Sequence edits in a minibinder against a Mesotoga AB hydrolase-1 domain-containing protein

The target was an AB hydrolase-1 domain-containing protein from unclassified Mesotoga.

Target sequence, possibly a single domain: MKNSVLAVIALLSTSLFAQDVPELYSAPVKKVQVGEIEMAYKVFGKGSPLLMIAGYGSPLESWDPYVVSALSKEFTVIVFDNRGIGRSTTSNATPSIELFAKGAADLVRTIGFEKVSVMG

Starting binder sequence: PARSRRLVRVPYPDGSSEEIEFVEYSRRDLPRLPLPELRGRVYTVDVERAEDLIAVIMERQLEALRRQ

The predicted pose of the binder on its target:
Amino acid sequence: MKNSVLAVIALLSTSLFAQDVPELYSAPVKKVQVGEIEMAYKVFGKGSPLLMIAGYGSPLESWDPYVVSALSKEFTVIVFDNRGIGRSTTSNATPSIELFAKGAADLVRTIGFEKVSVMG
Amino acid sequence: PARSRRLVRVPYPDGSSEEIEFVEYSRRDLPRLPLPELRGRVYTVDVERAEDLIAVIMERQLEALRRQ
């Protein structure tokens, strides 16, 4: 009984406190209206805002979770799905880099920062 | 080690511009970078310039993809 109870408590305690799910996966999805579309994003970490630009056609989960975790210790990380990707909607506007860049910039503006750090 | 390093000019609507260093790493190497190297890939701008900087980054990402 005594040894069995201690083993169960230790396993439950380890399970409850041994969080190694990266925030990239566990953070809640947020959505906001940006022009004609609804953009999905996640925001986590502490510090000044950092917008991470994933590769063309890549959803926000495409980032390496360890890169994002490291940056989230110094920045408030913003990862997002651009128009037509992942959980973001699209419109019938002709796709272009200008359109995708405007959407990303408008997302940052909606969050309300005067300065933003960017990396791709 | 970087796959490539290129100087890239970002034009802004007021007629000014700035050069940034666009550095390409493999997916395998990116998580192995020390934090100061990751910080070196971070560019801070006033929000008014974000659209232009992001467009340049996206253009370079697309060009890199087309070379594969």

All structures and changes in binding described here were computed, not measured.

The first variant made two edits to the binder, E18D and E59R. E18 had no stable target contact, while E59, on the second helix, lay against target I97 and near the like charge of target E98. Computed binding went up, and this variant became the reference, the design on which further edits were made. D18 stayed out of the interface, but R59 formed a salt bridge with target E98. Turning repulsion into attraction probably helped, although the edits were not tested separately.

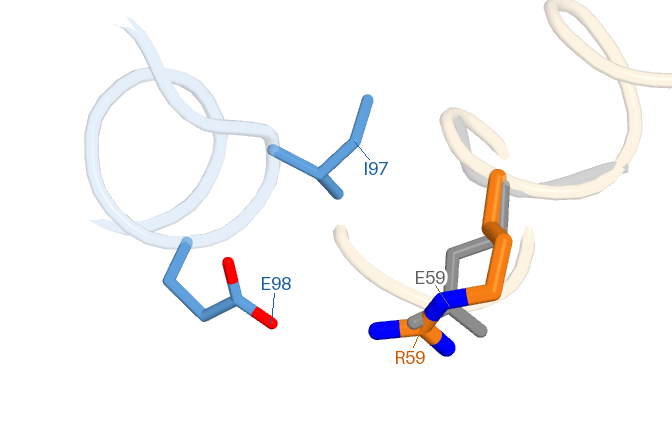
E59R beside target I97 and E98, with the old side chain gray, the new one orange and target residues blue. Dashes in these pictures mark polar contacts in a single prediction; the discussion ignores those that don't recur across predictions.

V45E and D46G fell on the binder's third strand, where V45 shared a backbone hydrogen bond with target V116 and D46 formed a salt bridge with target K115. The variant ranked lower than the reference. E45 kept the backbone bond, but G46 only grazed target E114 and K115, and binder R39 lost its salt bridge to target E74. Glycine may have cost both a charge pair and some strand rigidity.

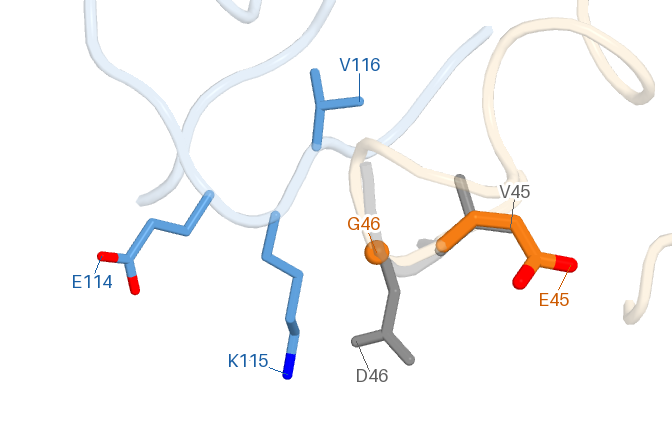
V45E and D46G with target E114, K115 and V116.

Next came L35K and D46N. L35, on the first helix, had rested against target E74, and D46 had paired with target K115. The result was a predicted loss. K35 found no lasting partner, and N46 made only marginal contact. Asparagine is close to aspartate in shape, which suggested that the charge at position 46 mattered, though the missing leucine contact could also have contributed.

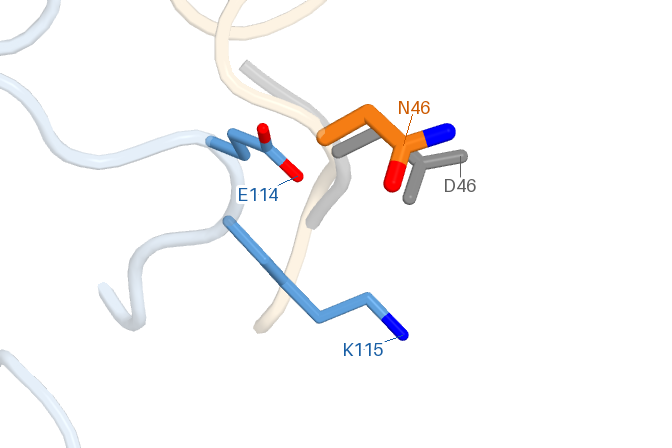
D46N with target E114 and K115.

R39S and V42T replaced the arginine paired with target E74 and a loop valine nestled against target L50, F75 and M119. This pair underperformed in silico. S39 made no consistent contact, and T42 touched target V118 and M119 but no longer L50 or F75. The likely costs were the lost salt bridge and a hydroxyl brought to a hydrophobic patch.

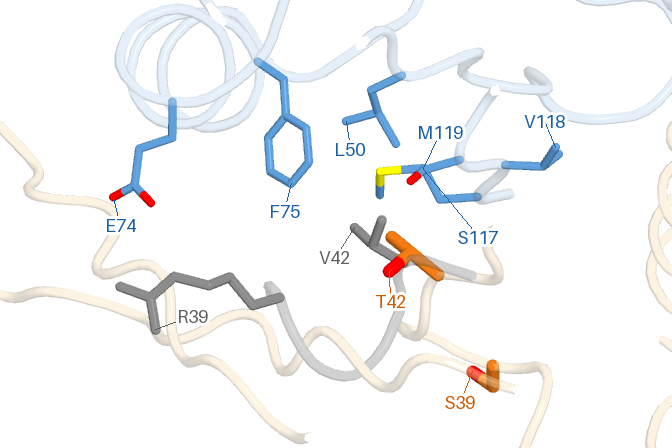
V42T and R39S with target L50, E74, F75, S117, V118 and M119.

V42T was then combined with M58Q. The valine sat on that same patch, while M58, on the second helix, lay among target I53, I97, F100 and A101. Computed binding went down. The binder shifted on the target, and T42 was left with only glancing contacts. Q58 kept most of the methionine's neighbors and hydrogen-bonded to the backbone of target A101, but that apparently did not pay for placing polar groups at two nonpolar sites.

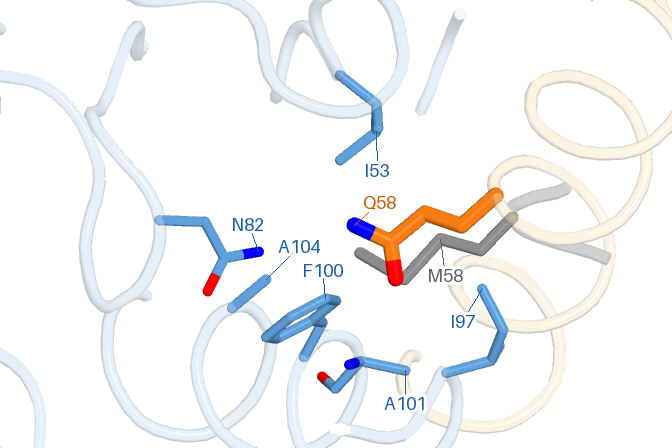
M58Q with target I53, N82, I97, F100, A101 and A104.

Another variant carried R41Y and Q61L. R41 had just brushed target V118 and M119, whereas Q61 had hydrogen-bonded to the backbone of target I53. It ranked far lower. Y41 was as loosely engaged as the arginine, and L61 leaned against target I53 and G120. A leucine side chain cannot hydrogen-bond, so it may have covered a backbone polar group without satisfying it.

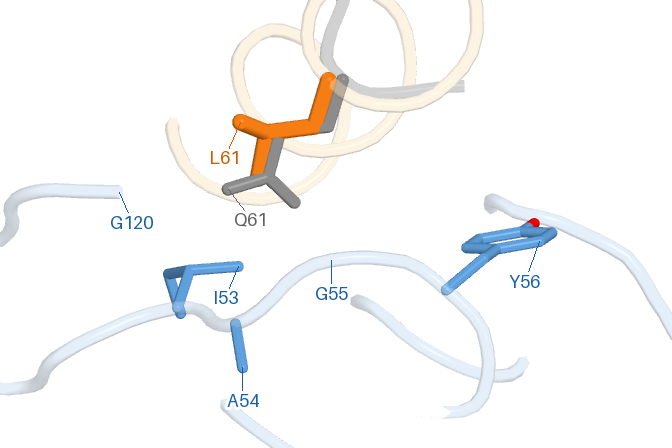
Q61L with target I53, A54, G55, Y56 and G120.

D29E, in a loop, and R60E, on the second helix, changed two residues that had no persistent contact with the target. The variant outperformed the reference in silico, and both edits were carried forward. Neither glutamate engaged the target either, so the contacts did not explain the gain.

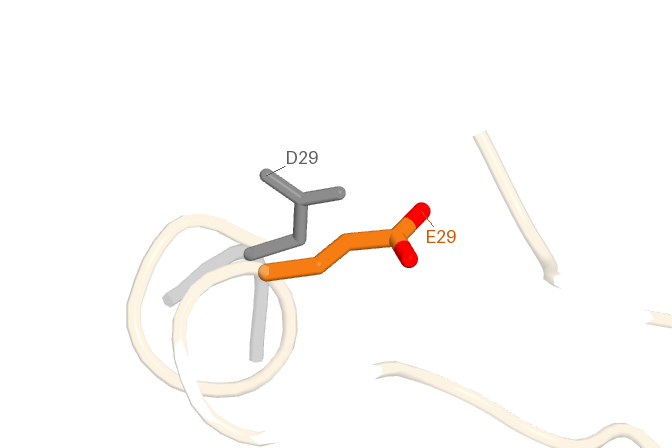
D29E, with no target residue close enough to be drawn.

A2P and R41L followed. A2, near the binder's amino terminus, had no regular partner on the target, and R41, on the first helix, only skimmed target V118 and M119. The pair gave a predicted gain and joined the reference. P2 remained outside the interface, while L41 settled against target M119 and binder P31 regained a contact with target V67. Leucine plausibly suited the nonpolar methionine better than arginine had, though a contribution from the proline could not be excluded.

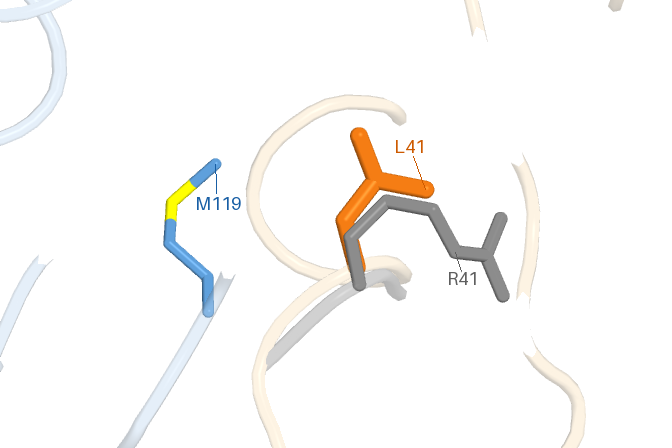
R41L with target M119.

D46E lengthened the acid paired with target K115, and L53R replaced a leucine of the second helix that touched target V118. Computed binding dropped sharply. E46 kept the charge but not the salt bridge, R53 had no stable contact, and binder L30 and P31 came away from target V67. Position 46 may need the right reach as well as the right charge, and arginine was probably a poor match for the target's valine.

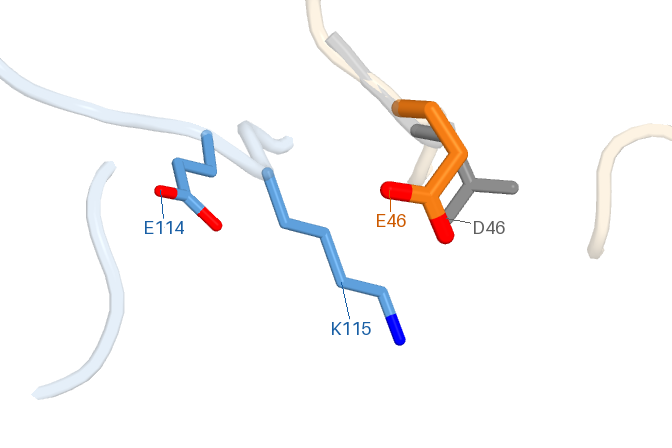
D46E with target E114 and K115.

R27Y and T44M altered a loop arginine in faint contact with target S62 and a third-strand threonine hydrogen-bonded to target S117. The predicted loss was large. Y27 stayed at the fringe, while M44 lay against target S117 without the hydrogen bond. Giving up that bond, along with threonine's preference for strands, seemed the likelier cause.

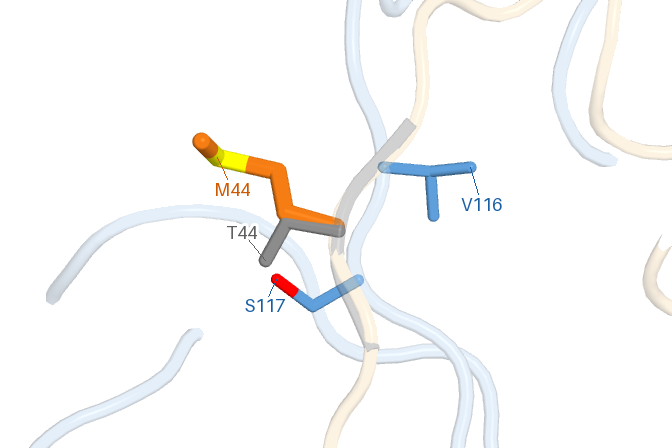
T44M with target V116 and S117.

A50D and I54L both lay on the second helix. A50 had lightly touched target A105 and V116, and I54 had been surrounded by target L51, I53, A101, A104, A105 and V118. Together they were expected to reduce affinity greatly. D50 held no contact, L54 reached only target A101, A105 and V118, and binder D46 lost its salt bridge. The pocket may favor isoleucine's particular branching, and a charge beside this nonpolar surface could have added to the cost.

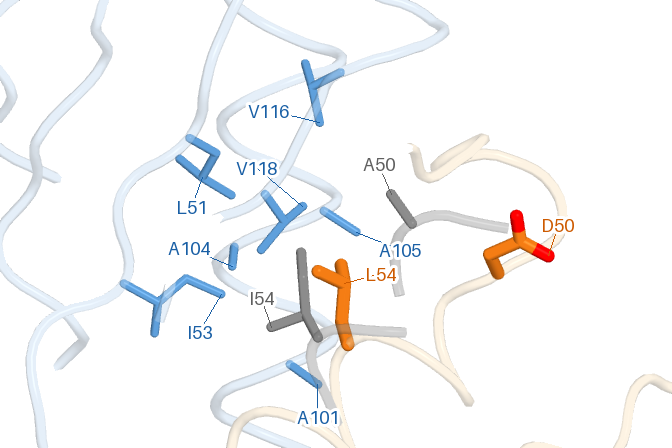
I54L and A50D with target L51, I53, A101, A104, A105, V116 and V118.

On the same helix, A50G and L53I changed the alanine near target A105 and V116 and the leucine resting on target V118. This variant ranked far below the reference. G50 lost touch with the target, the new isoleucine scarcely reached target V118, and binder Q61 lost a hydrogen bond it had been making to the backbone of target G120. Both new residues favor helices less than those they replaced, so a less stable helix may have compounded the looser packing.

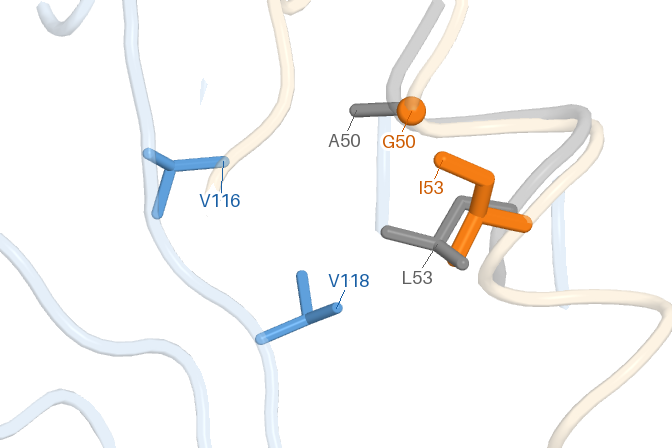
L53I and A50G with target V116 and V118.

P31M and L41G replaced a loop proline touching target D64 and V67 and the leucine against target M119. The design underperformed by a wide margin in silico. M31 retained only target D64, and G41 had little contact with target V118 or M119. Each edit gave up a hydrophobic contact and allowed more backbone freedom, so either could have been responsible.

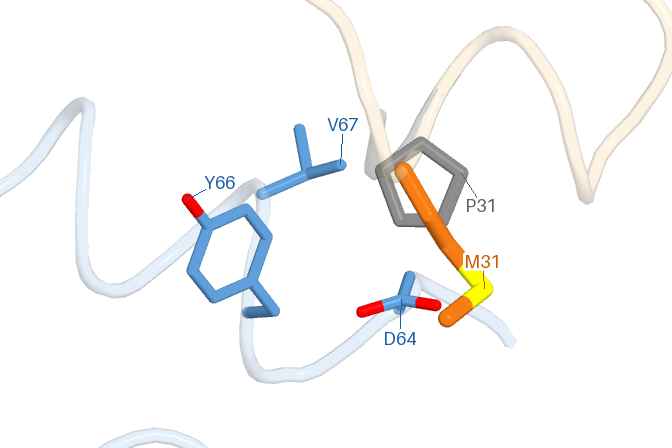
P31M with target D64, Y66 and V67.

Y43L and D46P returned to the third strand, where Y43 made a backbone hydrogen bond with target V118 and D46 paired with target K115. Computed binding fell. L43 preserved the backbone bond, but P46 offered no salt bridge, and binder L41 slipped off target M119. The missing charge pair was again a plausible cause, and proline also tends to fit poorly within a strand.

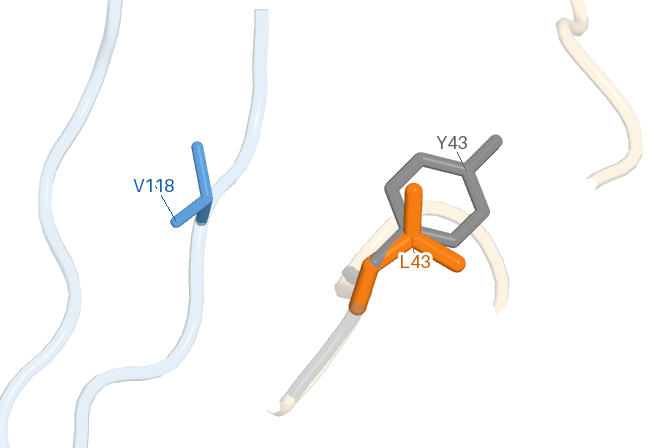
Y43L with target V118.

L41I and R59I put isoleucine in place of the leucine on target M119 and the arginine paired with target E98. The variant ranked lower. I41 still contacted target M119, while I59 exchanged the salt bridge for contact with target I97. The original glutamate had also touched that isoleucine, so the charge pairing looked like the more valuable interaction at position 59.

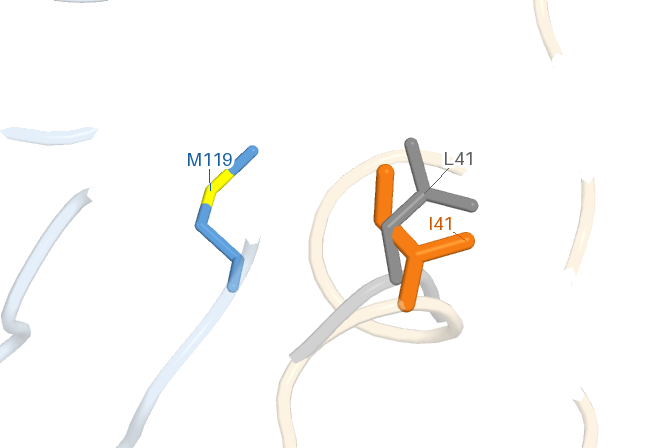
L41I with target M119.

V45M and V47Q changed the valines flanking binder D46. V45 had a backbone hydrogen bond with target V116, and V47 both touched target E114 and bonded to it through the backbone. The edits were expected to reduce affinity. Q47 kept those interactions and added contact with target R109, but M45 lost its backbone bond and binder D46 its salt bridge. The longer side chains may have disturbed the pairing of the strands.

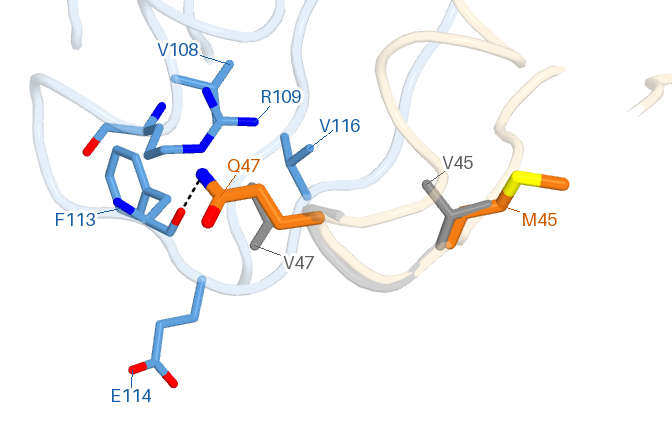
V47Q and V45M with target V108, R109, F113, E114 and V116.

The best design overall was the reference carrying A2P, E18D, D29E, R41L, E59R and R60E. It ranked far higher than the starting binder, and its interface was predicted with confidence.

Final binder sequence: PPRSRRLVRVPYPDGSSDEIEFVEYSRRELPRLPLPELRGLVYTVDVERAEDLIAVIMREQLEALRRQ

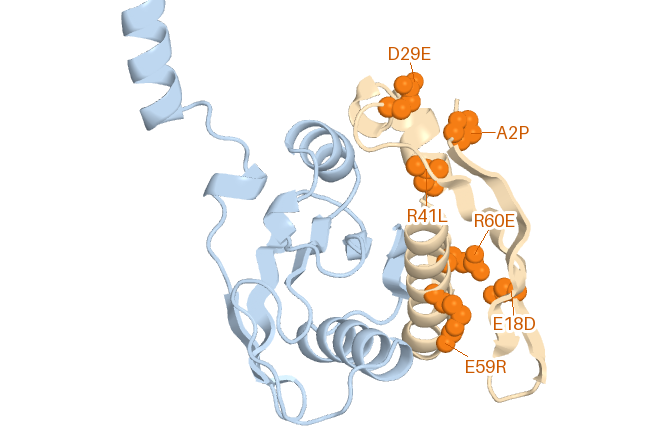
The final complex, with the target pale blue, the binder pale orange and the side chains that differ from the start as orange spheres.

The predictions favored a binder that laid a strand along target residues 114 to 118, held by backbone hydrogen bonds from binder positions 43, 45 and 47. On that strand they preferred threonine at 44 for target S117 and aspartate at 46 for target K115. Every variant that replaced D46 ranked lower, although edits always came in pairs, so each preference for a single position remained an inference.

Hydrophobic side chains were favored on either side of the strand. Binder L41 and V42 covered the patch around target M119, L53 met target V118, and I54 and M58 filled the surface around target I53 and A101, with binder P31 and L35 adding contacts near target V67 and E74. The preferred polar partners were arginines at binder positions 39 and 59, facing target E74 and E98, and a glutamine at 61 bonding to the target backbone. The predictions argued against an acid facing target E98, polar or charged groups at the hydrophobic sites, and glycine in the interface. Even swaps between leucine and isoleucine at binder positions 53 and 54 came with poorer modelled packing, suggesting that shape mattered there as well as hydrophobicity.